Sequence variants of a nanobody against an Ekhidna ECF sigma factor

The target is an RNA polymerase sigma-70 factor of the ECF subfamily, from Ekhidna: MSHNLYHKEILPASDGMYRYALSIVREPETAKDIVQDCLTKIWSIRKDLDKVEKVNAWAFRIVRNRCIEILRRNRYADLDEKVVNMRHSDPVEEQAITNDFMSLMRKVLKELPVKQQEVFHLREVEDMSYQDIAETCGLTESDVKVNIHRARKKVKEAMQKIDAYGIAN

The starting binder is a nanobody, numbered sequentially along its chain: EVQLVESGGGLVQAGGSLRLSCAASGFLFELNIMGWYRQAPGKQRVVVASITPVGITNYANSVKGRFTISRDNAKNTVYLQMNSLKPEDTAVYYCAREPPLYPLNKISWGQGTQVTVSS

Folding the sequences together gives this model.
């Protein structure tokens, strides 16, 4: 039973856990380490997984808490050296124009309040329900709805201002 | 739930044309990159064309000048107009959706539609 829930619920979510960690810490190897640590911790308590409501939101919250801890540690040490401006690995070469667009969107998203960045990612990338986002982030559903609305508005405004020949130079 | 439903595939003679459509639901269509991929028998699934939320397009070299991707945000639909079809275009064609946030790719796929081009 406990082994079954881990494989049915946690392992399939591991890619999403990585994407979310990467969106927060902005460094691929750190994000991998965070997710591996979280998966190991969850495995160690796998027999109690059937006692957890909303297992996916709970798993994402574990990832979130670990990311915040890592960022706080890095703030005291040296944020400039710890925060790497990373490109995610390019999956195929024919996405060159898509990669330039994504780079501009990264800049737009970095200017959003952190709360808006998180809820936008969880909604638009992970397709999480508002209720599950609220559980993950420790917010009310009302806060989630307002912040998603605000983030969507800012992203749409930025997209409308993007000039095709100004993207990369 | 994200859903992508392709239509418009079929059998066509070399030199002919087909128009594929993909009806999308379950996400905010106007903020997503949409694309068409294809998978020939025994080969990897590869990108054919993509279109950003602001209309910037990209094409595989093998289809440039023959294929045109477009989107209708009011209908949540993406299209692939395929002209001057060749037998090597024979494949299952998949609609794809990709959020425009980081290269944190969670690509959602349709079930695919068969395109067969006979000589």
């Amino acid at each position: 039973m406990s082994h079954n829930l881990y494989h049915k619920e946690i392992l399939p979510a591991s890619d999403g856990m990585y994407r979310y960690a990467l969106s927060i810490v902005r460094e691929p190897e750190t994000a991998k380490d965070i997710v591996q640590d979280c998966l190991t911790k969850i495995w160690s308590i796998r027999k109690d997984l059937d006692k957890v409501e909303k297992v996916n939101a709970w798993a994402f919250r574990i990832v979130r808490n670990r990311c915040i801890e890592i960022l706080r540690r890095n703030r005291y040490a040296d944020l400039d050296e710890k925060v790497v401006n990373m490109r995610h690995s390019d999956p195929v070469e024919e996405q060159a124009i898509t990669n330039d667009f994504m780079s501009l969107m990264r800049k737009v998203l970095k200017e959003l309040p952190v709360k808006q960045q998180e809820v936008f990612h969880l909604r638009e990338v992970e397709d999480m329900s508002y209720q599950d986002i609220a559980e993950t982030c420790g917010l009310t559903e009302s806060d989630v709805k307002v912040n998603i609305h605000r983030a969507r508005k800012k992203v749409k405004e930025a997209m409308q201002k993007i000039d095709a020949y100004g993207i990369a130079n | 739930e994200v859903q992508l439903v392709e239509s418009g595939g079929g059998l066509v003679q070399a030199g002919g044309s087909l128009r594929l459509s993909c009806a999308a639901s379950g996400f905010l269509f106007e903020l997503n990159i949409m694309g068409w991929y294809r998978q020939a028998p025994g080969k990897q699934r590869v990108v054919v064309a993509s279109i950003t939320p602001v209309g910037i397009t990209n094409y595989a070299n093998s289809v440039k000048g023959r294929f045109t991707i477009s989107r209708d945000n009011a209908k949540n639909t993406v299209y692939l107009q395929m002209n001057s079809l060749k037998p090597e275009d024979t494949a299952v064609y998949y609609c794809a959706r990709e959020p425009p946030l980081y290269p944190l790719n969670k690509i959602s796929w349709g079930q695919g539609t068969q395109v067969t081009v006979s000589s």

All structures and substitution effects here come from computational prediction, and none has been measured.

1. We take the starting nanobody as the template and make P103Y + K106Y in CDR3. The pair is predicted to be roughly neutral. P103 rests against target H88 and R106, whereas Y103, in a shifted pose, meets target S23 and hydrogen-bonds to H121. Y106 stays against target R19 and adds V125, but gives up the lysine's salt bridge to D127. Binder R97 loses its bridge to that aspartate too. Gains and losses may cancel, and the template stays.

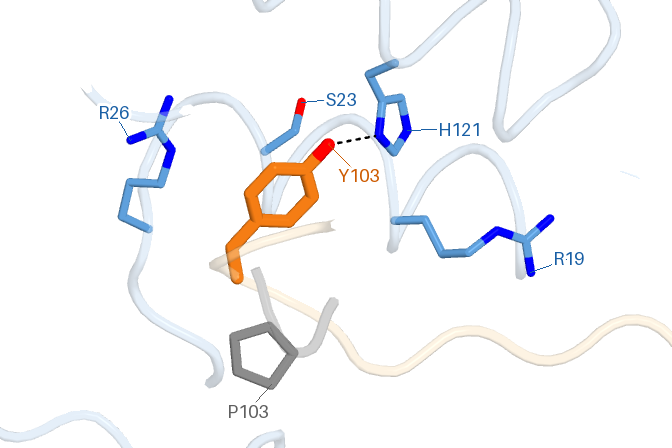
P103Y near target R19, S23, R26 and H121, with the old binder laid onto the new pose; the old side chain is gray, the new one orange and target residues blue. Throughout, dashed lines are the polar contacts of just the one model drawn; the text follows the consensus of the predictions, so the two can differ.

2. The next candidate combines P53A + Y102H, and predicted binding is reduced. In the template, P53 of CDR2 contacts target F101 and M159, while Y102 of CDR3 contacts target S23 and R106. The candidate cannot be placed reliably, so its contacts are unknown. Both substitutions shrink a contacting side chain, and either could be responsible. We keep neither.

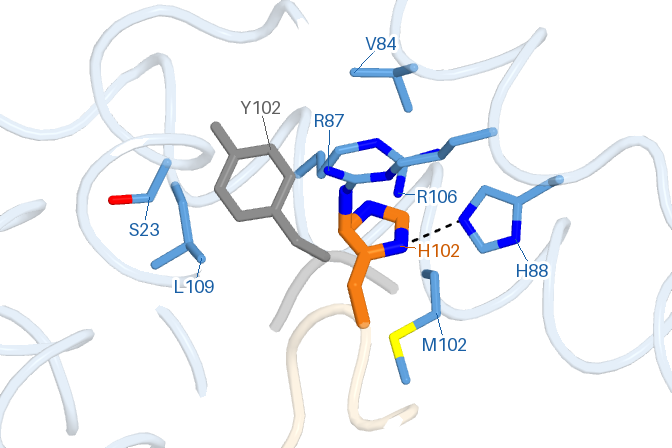
Y102H among target residues including S23, H88, R106 and L109.

3. With V54G, in CDR2, the modelled interaction gets much weaker. The valine sits against target F101 and M159, a hydrophobic pair, and the glycine version has no dependable bound pose. Removing the side chain probably both sacrifices that packing and loosens the loop.

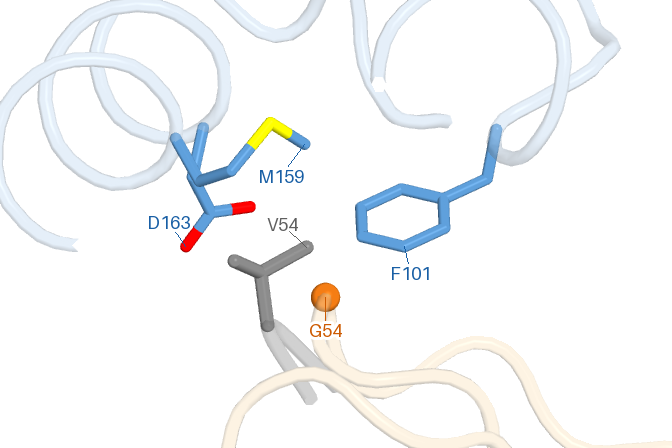
V54G beside target F101, M159 and D163.

4. At the same position, V54W is predicted to be strongly deleterious. Again no trustworthy arrangement emerges to replace the valine's contacts with target F101 and M159. Tryptophan is hydrophobic but far bulkier, so together with glycine it suggests a site that needs a nonpolar side chain of modest size. Valine stays.

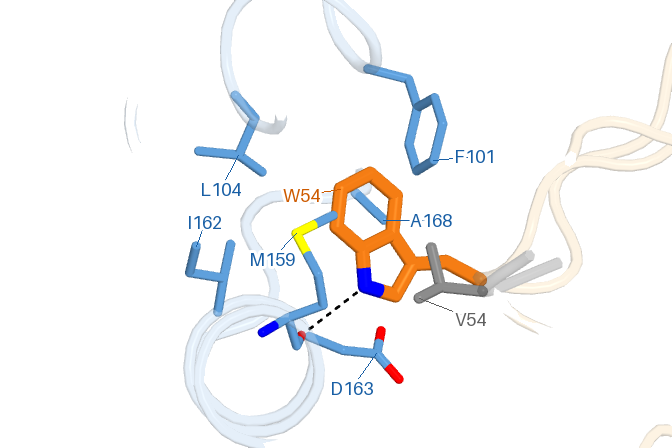
V54W with target residues including F101, M159, I162 and D163.

5. Turning to CDR1, L31M is predicted to stabilize the complex. Leucine touches target F120, K156 and M159; methionine keeps F120 and reaches M105. The pose shifts, so that binder L28 gains packing against target F120 and a backbone hydrogen bond to E124, while the backbone of binder G26 bonds to target R123. Binder I33 and T52 lose contact with target F101. The flexible, unbranched methionine may let CDR1 settle more comfortably. This candidate becomes the template.

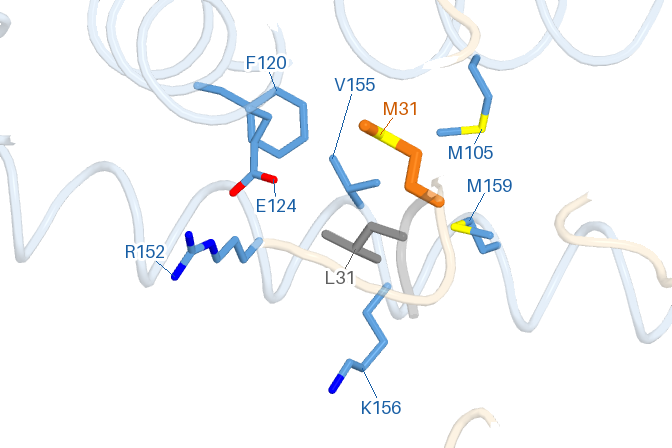
L31M amid target residues including M105, F120, K156 and M159.

6. One residue away, E30D sharply reduces predicted binding. The glutamate forms a salt bridge with target K156, while the aspartate candidate yields no reliable pose. Since the charge is the same, length may matter: aspartate holds its carboxylate closer to the backbone, where the loop or the target surface may accommodate it poorly.

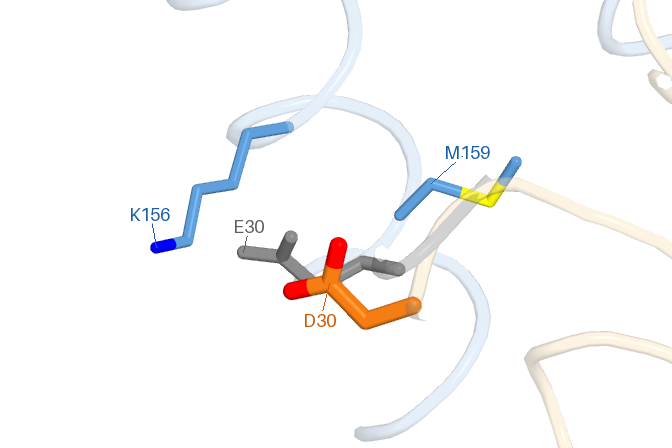
E30D next to target K156 and M159.

7. For E30Y + M31I, the modelled interaction gets weaker. Y30 trades the salt bridge for a hydrogen bond to the backbone of target K156 and packing against K156 and M159. I31 retains the methionine's target partners, M105 and F120, and adds F101. These contacts look reasonable and do not explain the decline, nor can we separate the two substitutions. The template keeps E30 and M31.

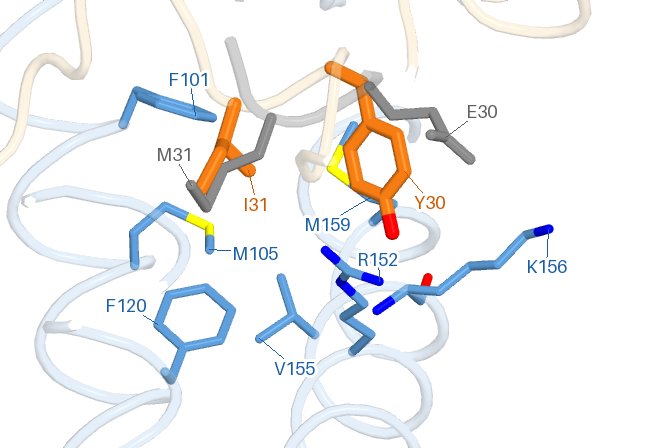
E30Y + M31I with target residues including F101, M105, F120, K156 and M159.

8. F27N, also in CDR1, is predicted to be deleterious. The phenylalanine only grazes target E124 and R152, yet with asparagine the nanobody adopts a different pose, in which N27 lies against target R123. A residue with so little direct contact may matter because it supports the shape of its own loop.

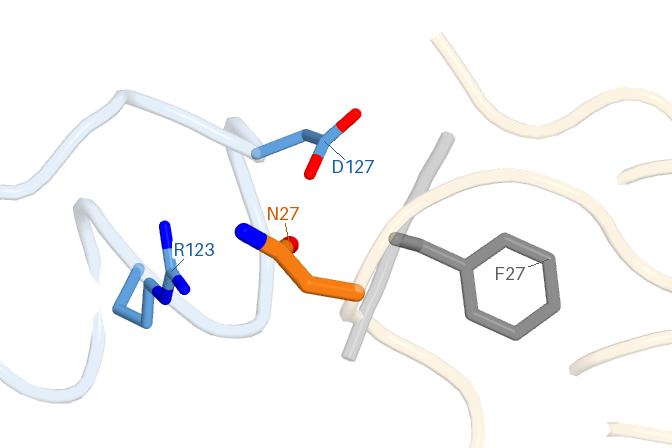
F27N near target R123 and D127, with the old binder laid onto the new pose.

9. Now we pair a CDR1 and a CDR3 substitution, E30D + R97T, which is predicted to destabilize the complex severely. In the template, E30 bridges to target K156 and binder R97 hydrogen-bonds to the backbone of target E124. The candidate's placement is too uncertain to read contacts from. E30D alone is already very damaging, so we learn little about threonine at 97.

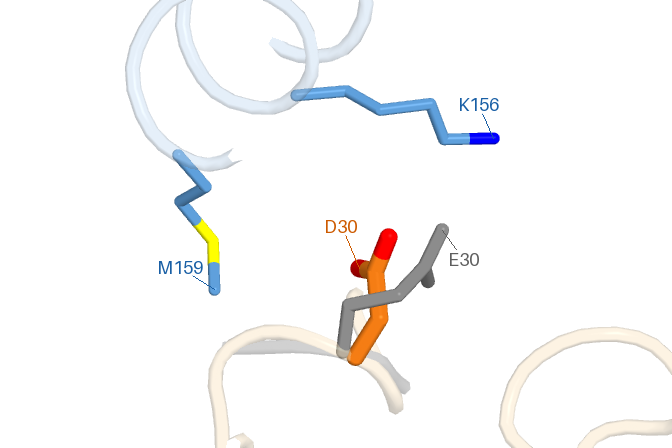
E30D beside target K156 and M159, with the candidate laid onto the template's pose.

10. With L28M + E30R, predicted binding is essentially unchanged. M28 keeps the leucine's contacts with target F120, R152 and V155 and its backbone hydrogen bond to E124, and adds packing against E124 and K156. R30 exchanges the salt bridge with target K156 for one with D163 and lies along F101 and M159. Position 30 thus appears to tolerate a charge reversal, at least alongside M28. We retain the template.

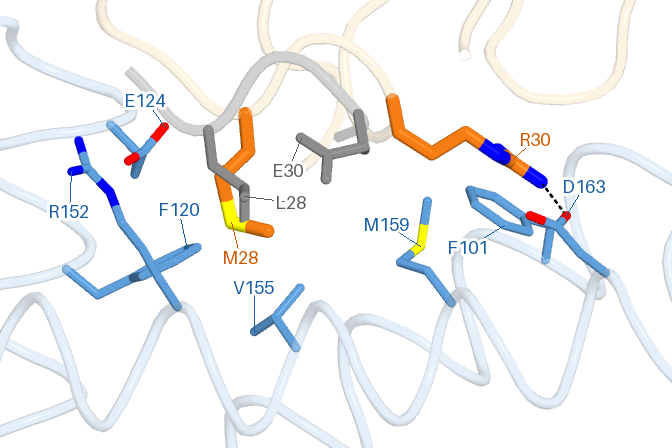
L28M + E30R with target residues including F101, F120, E124, M159 and D163.

11. F27Y adds a single hydroxyl, and the modelled interaction weakens. Like phenylalanine, tyrosine makes only glancing contact with target E124 and R152. Elsewhere, binder M31 gains target V155, and binder L101 loses its backbone hydrogen bond to target R106. The local contacts offer no explanation, though the loop may prefer a wholly nonpolar ring here.

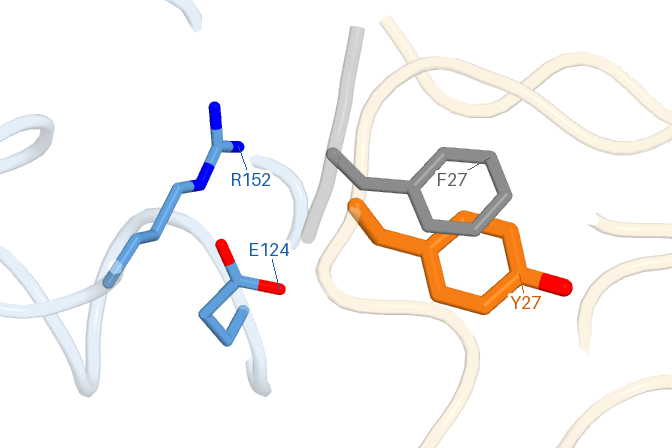
F27Y alongside target E124 and R152.

12. The candidate L28K + L101H is predicted to destabilize the complex. Binder L28 normally nestles against target F120, R152 and V155, and binder L101, in CDR3, touches target L109 and bonds through its backbone to R106. No convincing pose is found with the replacements. Polar side chains plausibly suit these hydrophobic contacts poorly, and lysine would also approach the positive R152, but neither substitution is tested alone.

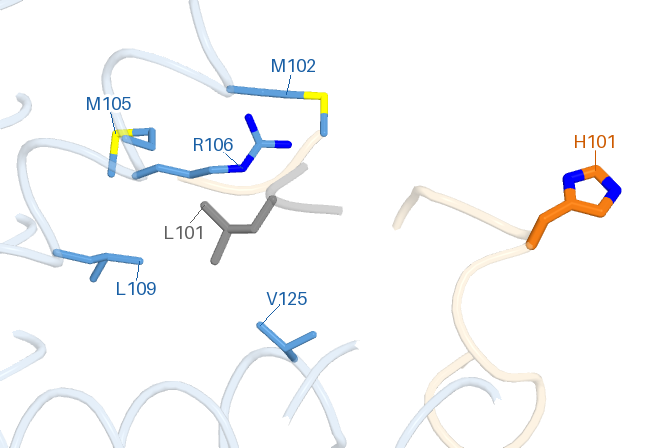
L101H near target M102, M105, R106, L109 and V125, with the candidate laid onto the template's pose.

13. The candidate L28M + L104P is predicted to be strongly beneficial. M28 again extends the leucine's packing to target E124 and K156. In CDR3, P104 preserves the leucine's contacts with target D15 and Y18 and its backbone hydrogen bond to R19. Binder M31 gains target V155 and binder Y102 gains target R106 while losing V125, and the E30 salt bridge disappears. Proline may stiffen CDR3 in a suitable shape, but no candidate isolates either substitution, so the credit belongs to the pair. Both enter the template.

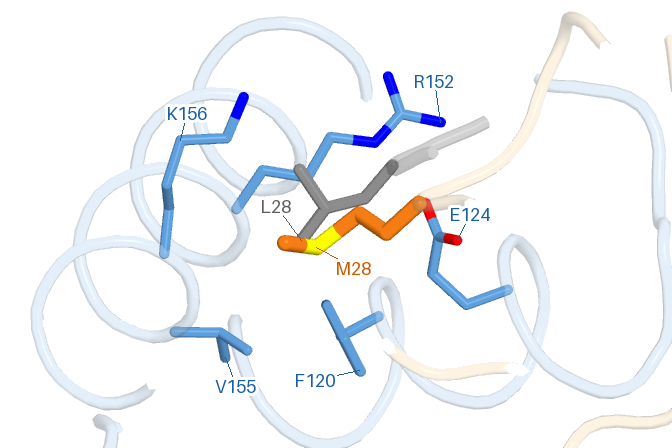
L28M surrounded by target F120, E124, R152, V155 and K156.

14. With P99N in CDR3, predicted binding is improved. Proline simply rests on target V125; asparagine keeps that contact and adds a hydrogen bond to the backbone of E124. Binder L101 now also reaches target V125, and binder K106 reaches target R19. The gain plausibly comes from an amide that supplies a bond proline cannot make. We carry N99 forward in the template.

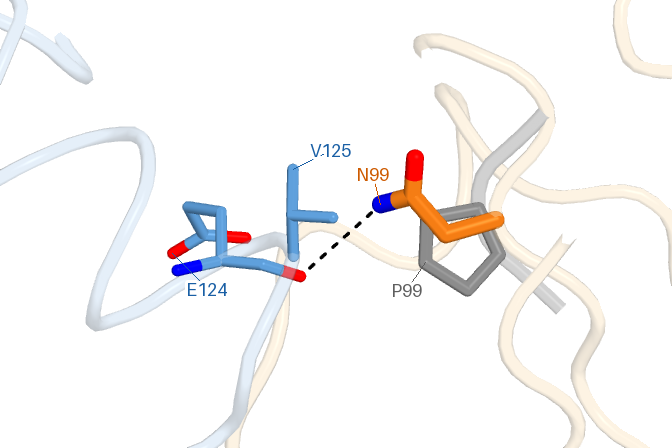
P99N beside target E124 and V125.

15. On this template we revisit F27N, and the modelled interaction gets weaker. Phenylalanine scarcely brushes target E124, whereas asparagine contacts R152. However, binder M28 and R97 both lose their hydrogen bonds to target E124, and R97 loses its salt bridge to target D127. This again suggests that F27 helps position other binder residues, and it stays.

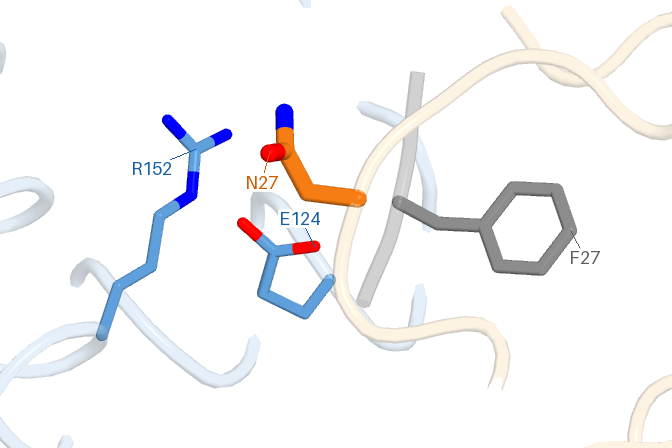
F27N with target E124 and R152.

16. E30Q removes a charge from CDR1 and is predicted to be about neutral. In this template the glutamate leans on target M159 and has no salt bridge. Glutamine holds that contact and adds a hydrogen bond to target D163, with no clear benefit. This fits the idea that length matters more than charge at position 30. The template keeps E30.

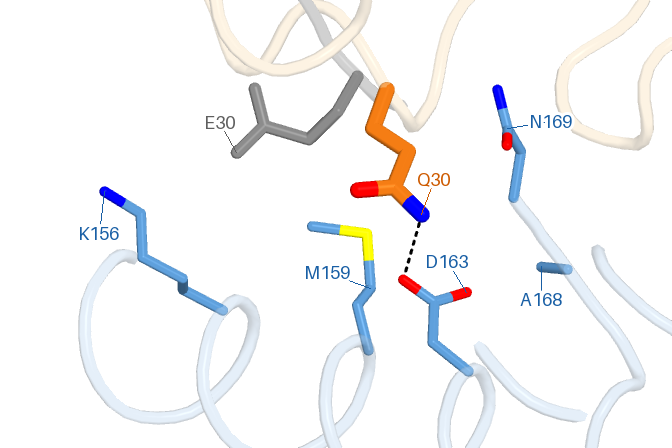
E30Q near target residues including K156, M159 and D163.

The best design overall is candidate 14, which carries L28M + L31M + P99N + L104P. Its predicted binding is much improved over the start, and its interface is modelled with confidence.

Its sequence is: EVQLVESGGGLVQAGGSLRLSCAASGFMFEMNIMGWYRQAPGKQRVVVASITPVGITNYANSVKGRFTISRDNAKNTVYLQMNSLKPEDTAVYYCARENPLYPPNKISWGQGTQVTVSS

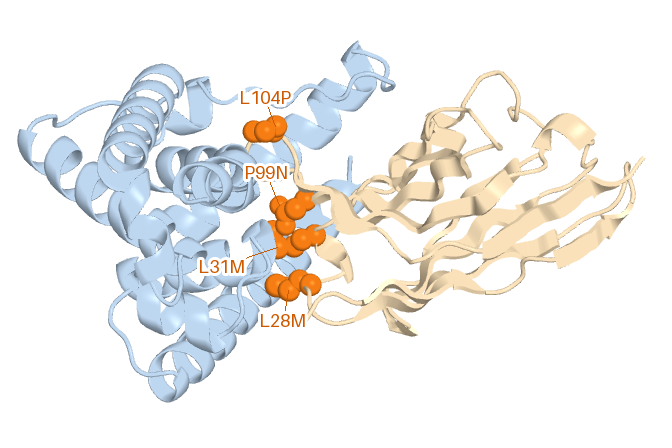
The whole final complex, with the target pale blue, the binder pale orange and the side chains that differ from the start as orange spheres.

So what does this target want from a binder? In CDR1, the predictions favor flexible hydrophobic side chains, with methionines at 28 and 31 covering the target surface around M105, F120, V155 and M159. They also favor phenylalanine at 27, despite its slight contact. Binder position 30 accepts glutamate or glutamine, and arginine in the one pairing tried. In CDR2, they favor the compact, nonpolar P53 and V54 against target F101.

In CDR3, the favored design uses R97, N99, K106 and S108 to offer hydrogen bonds and positive charge to the target's acidic stretch from E124 to D127. Binder L101 supplies hydrophobic packing against target M102, L109 and V125, while binder Y102, P103 and P104 lie along the target helix running through D15 and S23.

The predictions argue most strongly against aspartate at binder position 30 and glycine or tryptophan at 54, and also against asparagine or tyrosine at 27. P53A + Y102H, E30Y + M31I and L28K + L101H are disfavored as pairs, with the share of each substitution unresolved.